Scientist: The target is acylphosphatase from Moritella: MSQQGNQIIVHGRVQMVGFRYATAQQALQLGLTGHAINLKNGDVEVQIFGDKTELDKLIIWLREGPDTAQVDALEISALDYKMLSSFTQG

The starting antibody Fv, numbered sequentially along each chain, is: VH: EVQLVQSGAEVKKPGESLKISCKGSGYNFAKSWIGWVRQMPGKGLEWMGIINLRNSKTRYSPSFQGQVTISADKSISTAYLQWSSLKASDTAMYYCAREGPGRGSPGAFDYWGQGTLVTVSS VL: QSVLTQPPSVSGAPGQRVTISCTGSSSNIGDDTGVHWYQQLPGTAPKLLIYGNNNRPSGVPDRFSGSKSGTSASLAITGLQSEDEADYYCQSIDISLSAYVFGGGTKLTVL

Backbone model:
Amino acid sequence: MSQQGNQIIVHGRVQMVGFRYATAQQALQLGLTGHAINLKNGDVEVQIFGDKTELDKLIIWLREGPDTAQVDALEISALDYKMLSSFTQG
Amino acid sequence: EVQLVQSGAEVKKPGESLKISCKGSGYNFAKSWIGWVRQMPGKGLEWMGIINLRNSKTRYSPSFQGQVTISADKSISTAYLQWSSLKASDTAMYYCAREGPGRGSPGAFDYWGQGTLVTVSS
Amino acid sequence: QSVLTQPPSVSGAPGQRVTISCTGSSSNIGDDTGVHWYQQLPGTAPKLLIYGNNNRPSGVPDRFSGSKSGTSASLAITGLQSEDEADYYCQSIDISLSAYVFGGGTKLTVL
Repeated sequence: MSQQGNQIIVHGRVQMVGFRYATAQQALQLGLTGHAINLKNGDVEVQIFGDKTELDKLIIWLREGPDTAQVDALEISALDYKMLSSFTQG
Repeated sequence: EVQLVQSGAEVKKPGESLKISCKGSGYNFAKSWIGWVRQMPGKGLEWMGIINLRNSKTRYSPSFQGQVTISADKSISTAYLQWSSLKASDTAMYYCAREGPGRGSPGAFDYWGQGTLVTVSS
Repeated sequence: QSVLTQPPSVSGAPGQRVTISCTGSSSNIGDDTGVHWYQQLPGTAPKLLIYGNNNRPSGVPDRFSGSKSGTSASLAITGLQSEDEADYYCQSIDISLSAYVFGGGTKLTVL
């Protein structure tokens, strides 16, 4: 098992539609830590840390997001693993 | 100016089909979302469903899933709500409403049609 | 039963302040979702009054204001006027239902 991190910048109608909550629920179900926060420009920043297999599953889910959102694009980059205790909405 | 103009009042019998319309003007119709809202006589507002005109995807309230069909014809800036077989309990006012294209108002219906009264009786 | 709970009615005298509550849950108001408010005058279509918790569309007087805390939202009307007599609805997105949800409505009576 390799512990890794990803940052995902989520573009679209993704604020005020429950996106961060839905992302947190998915991350917790997958055993991932990190955060989802609203950015000033209307995007959401997602950082996730954990096993590569589970990171990839969350990224696949983020391409659609919850039914209440409209995800237009993802910008995905690598992060060094960071030990965190939870996934926060921030 | 943004306008939503709905088709006129309907008087129908149980079992008949019906398709009512909502024509948008004064904005880019194809980049908006059009929702449908029912108001039974003397009752509150009920969200029935919505169509995302950018991708033609529809979502329905669980209470209305399978009961109605929402569709659109973007070439004439028109959304539709239709029943294959009306019931007396479908008697209500039906509104269309626009969810605007801006990121700052997700889920808000900023412009409403005038309503279409549907009366279903023997 | 509405997913969002509003009092059936509220009343106030001209010039007074009234508030209308809208109580939901963690899957709607208690989430990163906006609360919207509509005014419906008798015999007319609803009109957007407040969006995204506390924003007013152009043309809505500043005596109308909105707020949100926890799983509840509130519409406040100051300087109450006879023309404010109407039905008021709150609305939000509910993530677990994947649906837009309205409150049951509140009839405001101006005394």

Colleague: All the structures and binding outcomes here are computational estimates, and none has been measured.

Scientist: Does heavy-chain Arg59 to Lys, together with light-chain Asp31 to Leu, bind less or more avidly than the starting design?

Colleague: Less avidly, by prediction. Heavy-chain Arg59 in CDR-H2 rests against target Asp67 and Thr68 and hydrogen-bonds to the Asp67 backbone, while light-chain Asp31 in CDR-L1 only grazes target Tyr21. The variant cannot be placed reliably on the target, so its contacts are unknown and neither mutation can be singled out. The starting design remains the baseline.

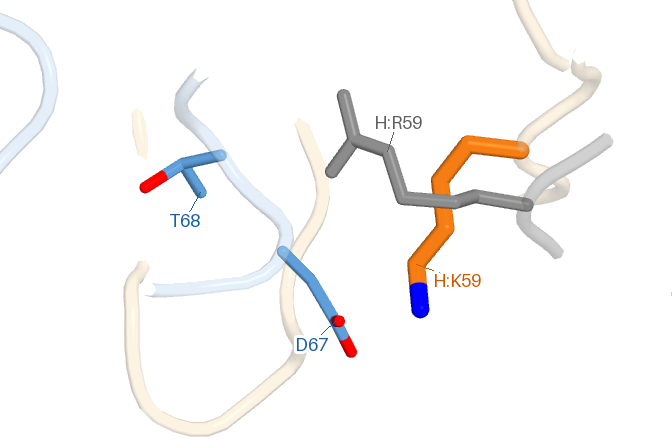
Heavy-chain Arg59 to Lys beside target Asp67 and Thr68, with the old side chain gray, the new one orange and target residues blue. These views use one predicted model apiece and draw its polar contacts as dashes; only those that persist from model to model count as bonds in the text.

Scientist: What is the expected outcome of heavy-chain Asn55 to Leu with light-chain Gly34 to Phe?

Colleague: Probably much improved binding. In CDR-H2, Leu55 packs against target Gln70, and in CDR-L1, Phe34 settles against target Met16, where the old residues made only glancing contact. Both plausibly bury more nonpolar surface, though their shares cannot be separated.

Nearby, the light-chain Asp31 backbone gains a hydrogen bond to target Arg20, and light-chain Asp32 gains contacts with target Gly18 and the Phe19 backbone. Heavy-chain Lys57 and Arg103 lose their salt bridges to target Glu64 and Asp43. Both mutations enter the baseline.

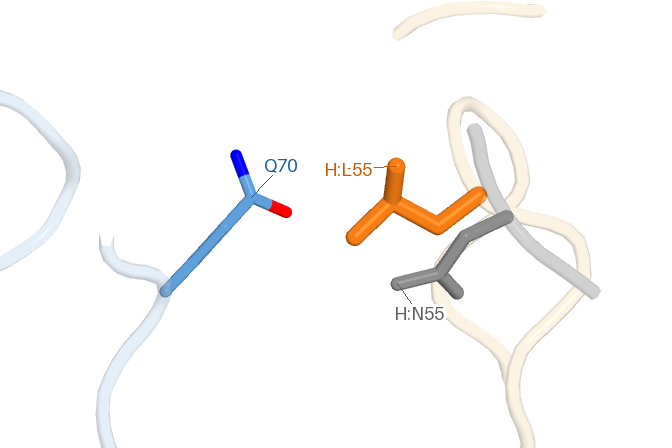
Heavy-chain Asn55 to Leu beside target Gln70.

Scientist: In what direction, if any, would light-chain Phe34 to Gly plus light-chain Ser98 to Arg move binding?

Colleague: Sharply downward, in the prediction. Arg98 in CDR-L3 forms a salt bridge with target Asp67, which serine hardly reaches, but Gly34 has no side chain to cover target Met16. Losing the ring may outweigh the new charge pair, although this step alone cannot show that. Neither mutation is kept.

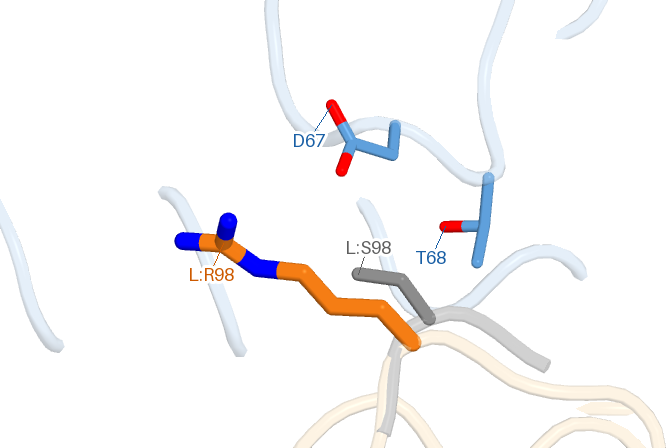
Light-chain Ser98 to Arg beside target Asp67 and Thr68.

Scientist: How does light-chain Asp32 to Asn alter the interaction?

Colleague: The modelled interaction is greatly diminished. This CDR-L1 aspartate forms a salt bridge with target Arg20 and hydrogen-bonds to the backbone of target Phe19, Arg20 and Tyr21. Asparagine manages only a hydrogen bond to Arg20. The binder also shifts, and light-chain Ile93 loses its packing against target Val17.

A carboxylate can accept hydrogen bonds from a run of backbone NH groups while pairing with arginine. The similarly sized but neutral amide apparently cannot replace it, so Asp32 stays.

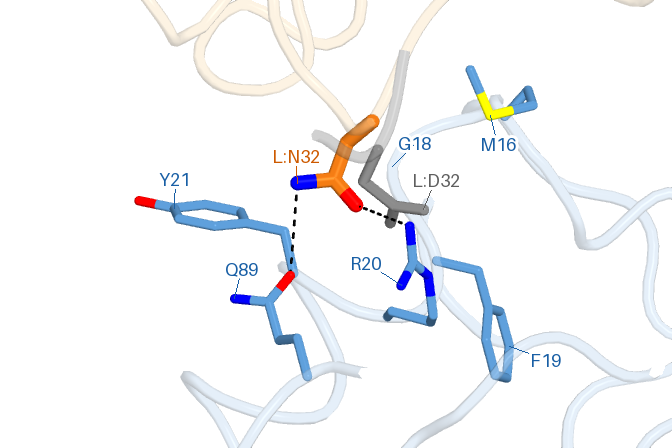
Light-chain Asp32 to Asn among target Met16, Gly18, Phe19, Arg20 and Tyr21.

Scientist: Does light-chain Ser26 to Arg make it bind better?

Colleague: No, predicted binding stays about the same. Ser26 in CDR-L1 just brushes target Tyr21, and arginine finds no lasting partner despite its reach and charge. The baseline keeps serine.

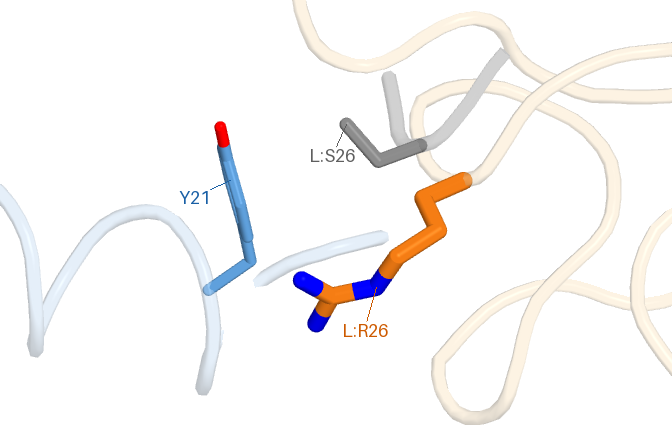
Light-chain Ser26 to Arg near target Tyr21.

Scientist: With heavy-chain Trp33 to Phe, would you call the result a stronger or weaker binder?

Colleague: Neither; it is computed to be comparable. Trp33 in CDR-H1 lies against target Arg13 and Gln70, whereas the smaller phenylalanine retains only Arg13. An aromatic face against that arginine may be enough here. With no gain, Trp33 stays.

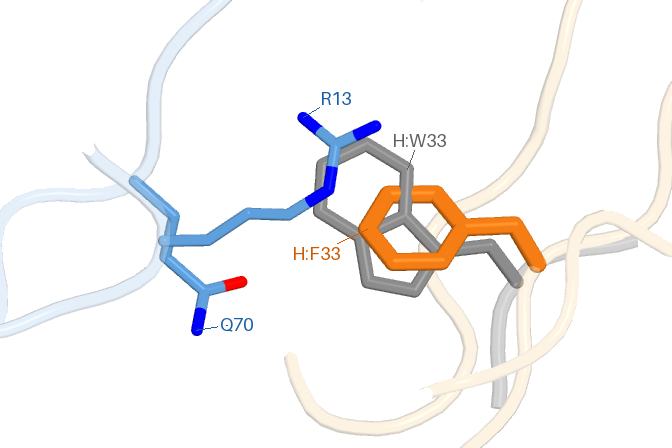
Heavy-chain Trp33 to Phe beside target Arg13 and Gln70.

Scientist: Does heavy-chain Thr58 to Ile with light-chain Phe34 to Gly bind less or more avidly than the baseline?

Colleague: Far less avidly, according to the prediction. Heavy-chain position 58 in CDR-H2 makes no persistent target contact with either residue. Light-chain Gly34 again gives up the packing against target Met16, and the neighbouring Asp31 and Asp32 lose the contacts that arrived in the second step.

Heavy-chain Arg103 recovers its salt bridge to target Asp43, evidently without compensating. I infer that the phenylalanine may help seat its whole loop, although an indirect effect of Ile58 is possible. The baseline is unchanged.

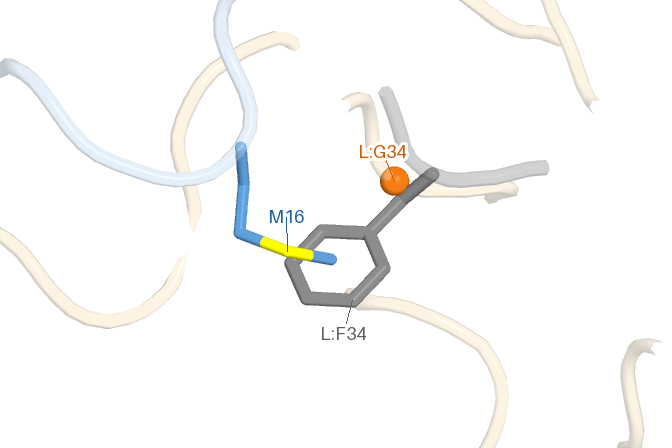
Light-chain Phe34 to Gly beside target Met16.

Scientist: What is the expected outcome of light-chain Ser26 to Gly?

Colleague: Probably unchanged binding. Glycine skims target Tyr21 much as serine does. Elsewhere, heavy-chain Lys57 regains its salt bridge with target Glu64, while light-chain Ile93 comes away from target Val17. Since both arginine and glycine are tolerated, this side chain seems to matter little. Ser26 stays.

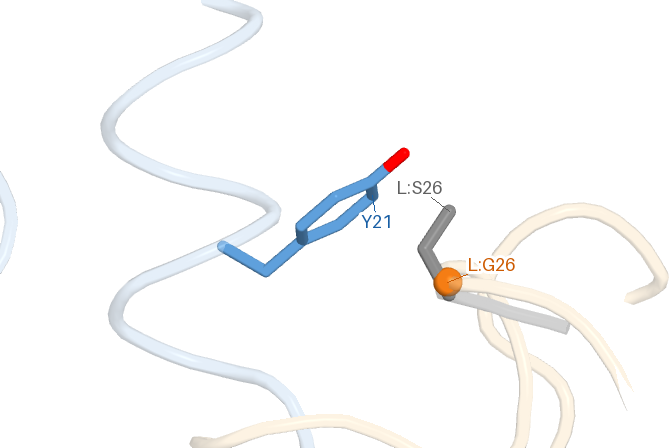
Light-chain Ser26 to Gly near target Tyr21.

Scientist: Which way, if any, would heavy-chain Gly104 to Tyr move binding?

Colleague: Predicted binding stays put. Although this position is in CDR-H3, neither residue engages the target consistently, so the added ring seems to have nothing to cover. Heavy-chain Arg59 picks up packing against target Thr68 without a clear benefit, and Gly104 is retained.

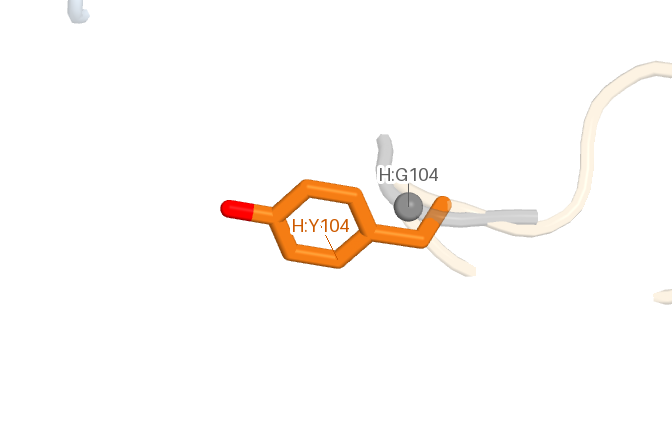
Heavy-chain Gly104 to Tyr, with no target residue close enough to be drawn.

Scientist: How does heavy-chain Glu99 to Asp alter the interaction?

Colleague: It leaves the computed strength essentially unaltered. Both acids form a salt bridge from CDR-H3 to target Arg13, suggesting that the pairing tolerates a shorter side chain. Surrounding contacts trade off: for example, heavy-chain Trp33 gains target Ala69 while light-chain Ile93 loses target Val17. The baseline keeps Glu99.

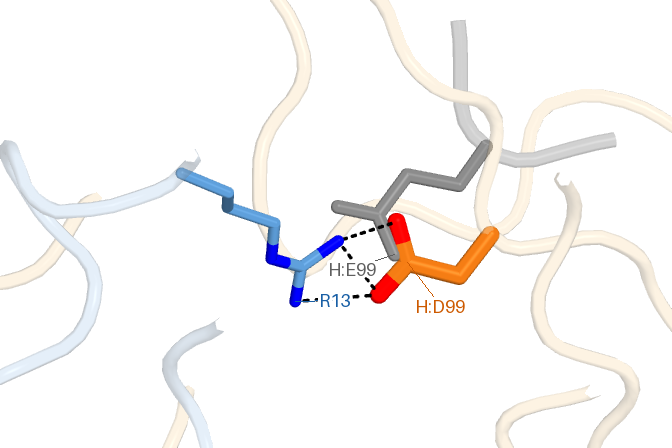
Heavy-chain Glu99 to Asp beside target Arg13.

Scientist: Do light-chain Thr33 to Val and light-chain Ser98 to Arg together make it bind better?

Colleague: No, binding is expected to stay about the same. Valine resembles threonine in shape and sits just as loosely beside target Met16, Val17 and Gly18. Arg98 again pairs with target Asp67, perhaps gaining little because charged groups must shed water to meet. Neither is kept, but the result points toward Gly34 as the likelier cause of the third step's drop.

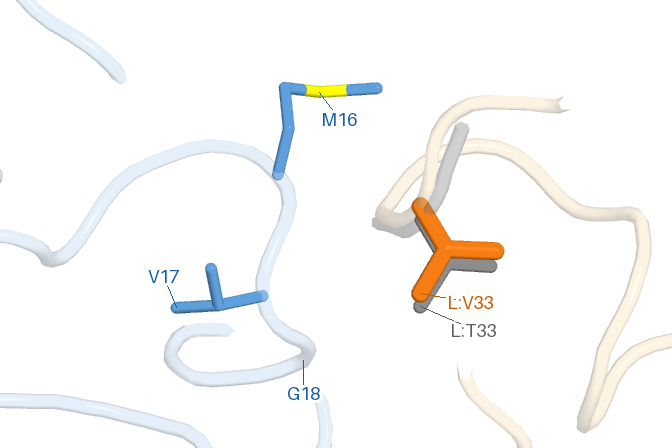
Light-chain Thr33 to Val beside target Met16, Val17 and Gly18.

Scientist: Would light-chain Ser98 to Tyr give a stronger or weaker binder?

Colleague: Neither; the prediction is comparable to the baseline. Tyrosine fits against target Ala22, Pro66 and Thr68, where serine only brushes Asp67 and Thr68. However, light-chain Asp31 and Asp32 lose hydrogen bonds to target Arg20 and the Tyr21 backbone, respectively. The new packing may be offset by that loosening of CDR-L1. Ser98 stays.

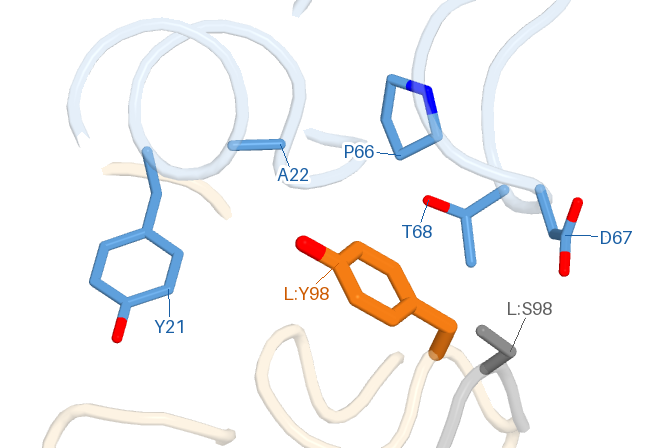
Light-chain Ser98 to Tyr among target Tyr21, Ala22, Pro66, Asp67 and Thr68.

Scientist: Does light-chain Phe34 to Pro with light-chain Asp94 to Ile bind less or more avidly?

Colleague: Much less avidly, as modelled. The contacts do not explain it: proline still lies against target Met16, and position 94 in CDR-L3 has no stable target contact before or after. Proline might constrain CDR-L1 unfavorably, or removing the aspartate might disturb CDR-L3. Both mutations are dropped.

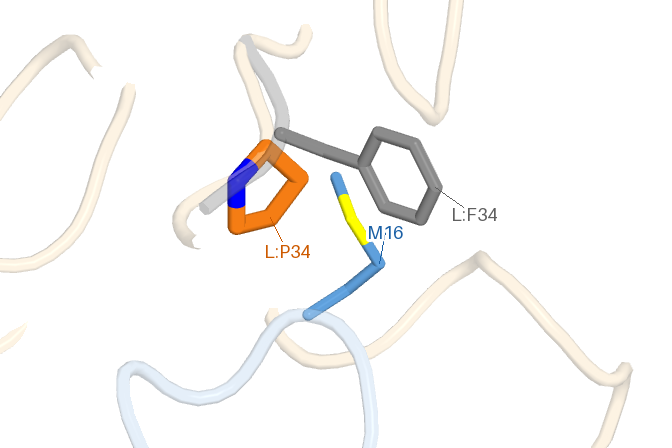
Light-chain Phe34 to Pro beside target Met16.

Scientist: What outcome is expected from light-chain Tyr100 to Arg?

Colleague: Probably improved binding. Tyr100 in CDR-L3 hydrogen-bonds to target Arg13, and its replacement puts a positive charge near that arginine, which would ordinarily repel. The local contact therefore does not account for the gain.

The benefit may come from changes in CDR-H2. Heavy-chain Lys57 and Arg59 gain salt bridges to target Glu64 and Asp67, though Arg59 loses its bond to the Asp67 backbone. Heavy-chain Arg54 comes against target Gln70 as heavy-chain Asn52 and Leu55 let go of it. Light-chain Arg100 joins the baseline.

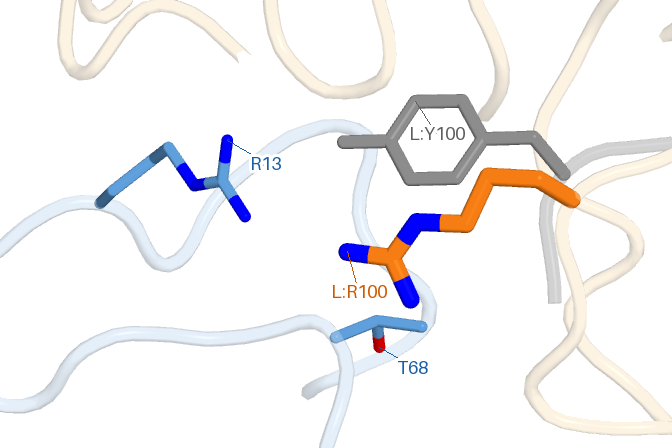
Light-chain Tyr100 to Arg beside target Arg13 and Thr68.

Scientist: In what direction, if any, would heavy-chain Gly100 to Ala move binding?

Colleague: Upward, by prediction. This CDR-H3 glycine scarcely meets target Arg13, whereas alanine hydrogen-bonds to it through its own backbone, and heavy-chain Arg103 now leans on Arg13 too. A methyl group restricts backbone freedom, so it may hold the loop in a shape suited to these contacts. Ala100 is carried forward.

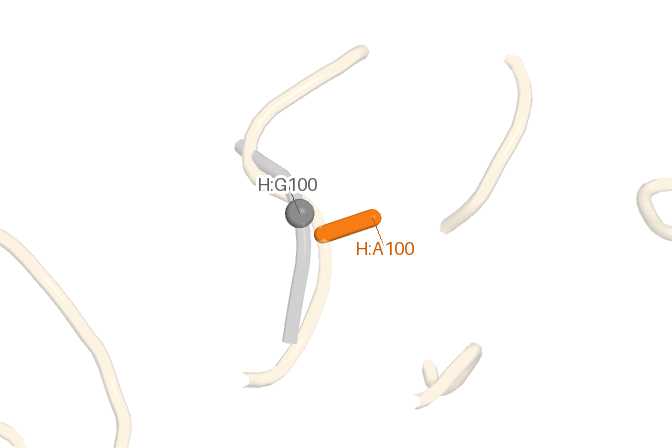
Heavy-chain Gly100 to Ala, shown without target residues.

Scientist: How do heavy-chain Ser105 to Tyr and light-chain Asp31 to Lys alter the interaction?

Colleague: The predicted interaction is diminished. Tyr105 in CDR-H3 only grazes target Arg13, as serine does. Light-chain Lys31 keeps a faint contact with target Met16 and also approaches target Arg20, where a positive charge may be unwelcome.

Heavy-chain Asn52 and Leu55 regain target Gln70, but heavy-chain Arg103 comes off target Arg13, heavy-chain Arg54 loses its bond to the target Val71 backbone, and light-chain Ser96 leaves target Tyr21. Either mutation could be responsible, and neither is kept.

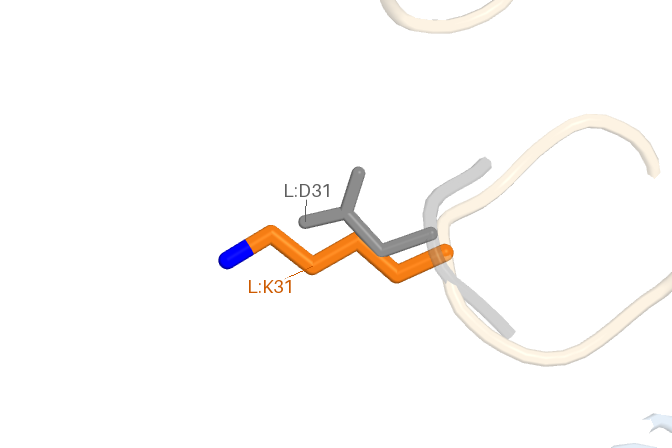
Light-chain Asp31 to Lys, with the old binder laid onto the new pose and no target residue close enough to be drawn.

Scientist: Does heavy-chain Arg59 to Asn make it bind better?

Colleague: No, modelled binding is about the same. Asparagine still rests against target Asp67 but cannot form the salt bridge, suggesting that this charge pair adds little in the present baseline. Arg59 stays.

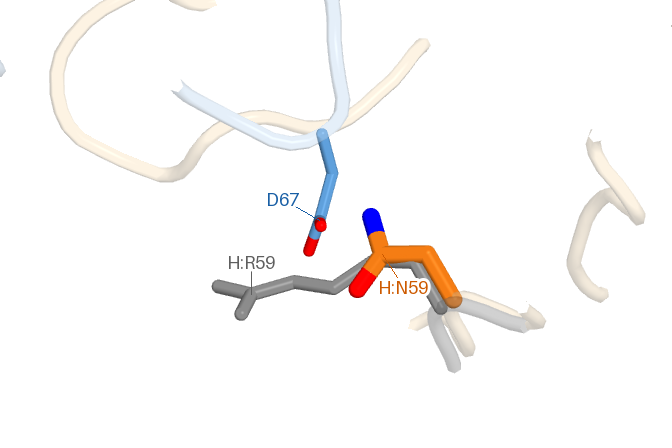
Heavy-chain Arg59 to Asn beside target Asp67.

Scientist: Which design comes out best overall?

Colleague: The one combining heavy-chain Asn55 to Leu and Gly100 to Ala with light-chain Gly34 to Phe and Tyr100 to Arg. It is predicted to bind far better than the start, with moderate confidence in the modelled interface. Its sequence is: VH: EVQLVQSGAEVKKPGESLKISCKGSGYNFAKSWIGWVRQMPGKGLEWMGIINLRLSKTRYSPSFQGQVTISADKSISTAYLQWSSLKASDTAMYYCAREAPGRGSPGAFDYWGQGTLVTVSS VL: QSVLTQPPSVSGAPGQRVTISCTGSSSNIGDDTFVHWYQQLPGTAPKLLIYGNNNRPSGVPDRFSGSKSGTSASLAITGLQSEDEADYYCQSIDISLSARVFGGGTKLTVL

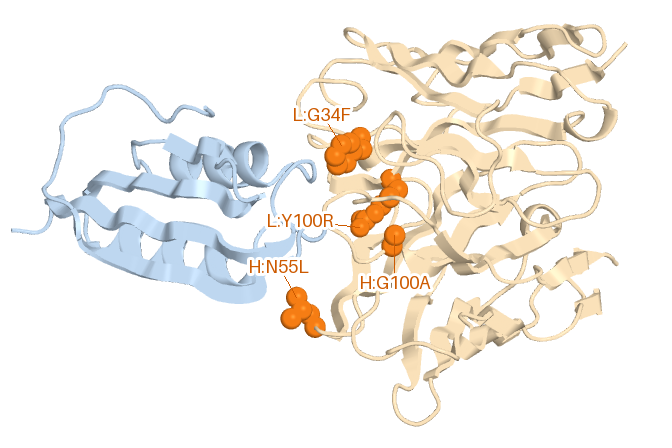
The whole final complex, with the target pale blue, the binder pale orange and side chains that differ from the start as orange spheres.

Scientist: So what does this target want from a binder?

Colleague: The predictions most clearly favor aspartate at light-chain 32, facing target Arg20, where even asparagine is very costly. They also favor phenylalanine at light-chain 34 against target Met16. Every variant that removes it fares far worse, though always alongside another mutation. Light-chain Ile93 and Ile95 add nonpolar packing at target Val17 and Tyr21, but their importance is untested.

Around target Arg13, the favored design has an aromatic ring at heavy-chain 33, an acid of either length at heavy-chain 99 and alanine at heavy-chain 100, with heavy-chain Arg103 also reaching target Asp43. Arginine is favored over tyrosine at light-chain 100, possibly through indirect effects.

The predictions argue against neutralizing light-chain Asp32, and suggest caution with glycine or proline at light-chain 34 and with replacing light-chain Asp31. They show no reward for extra bulk at light-chain 26 or 98 or heavy-chain 104, even where it creates new contacts.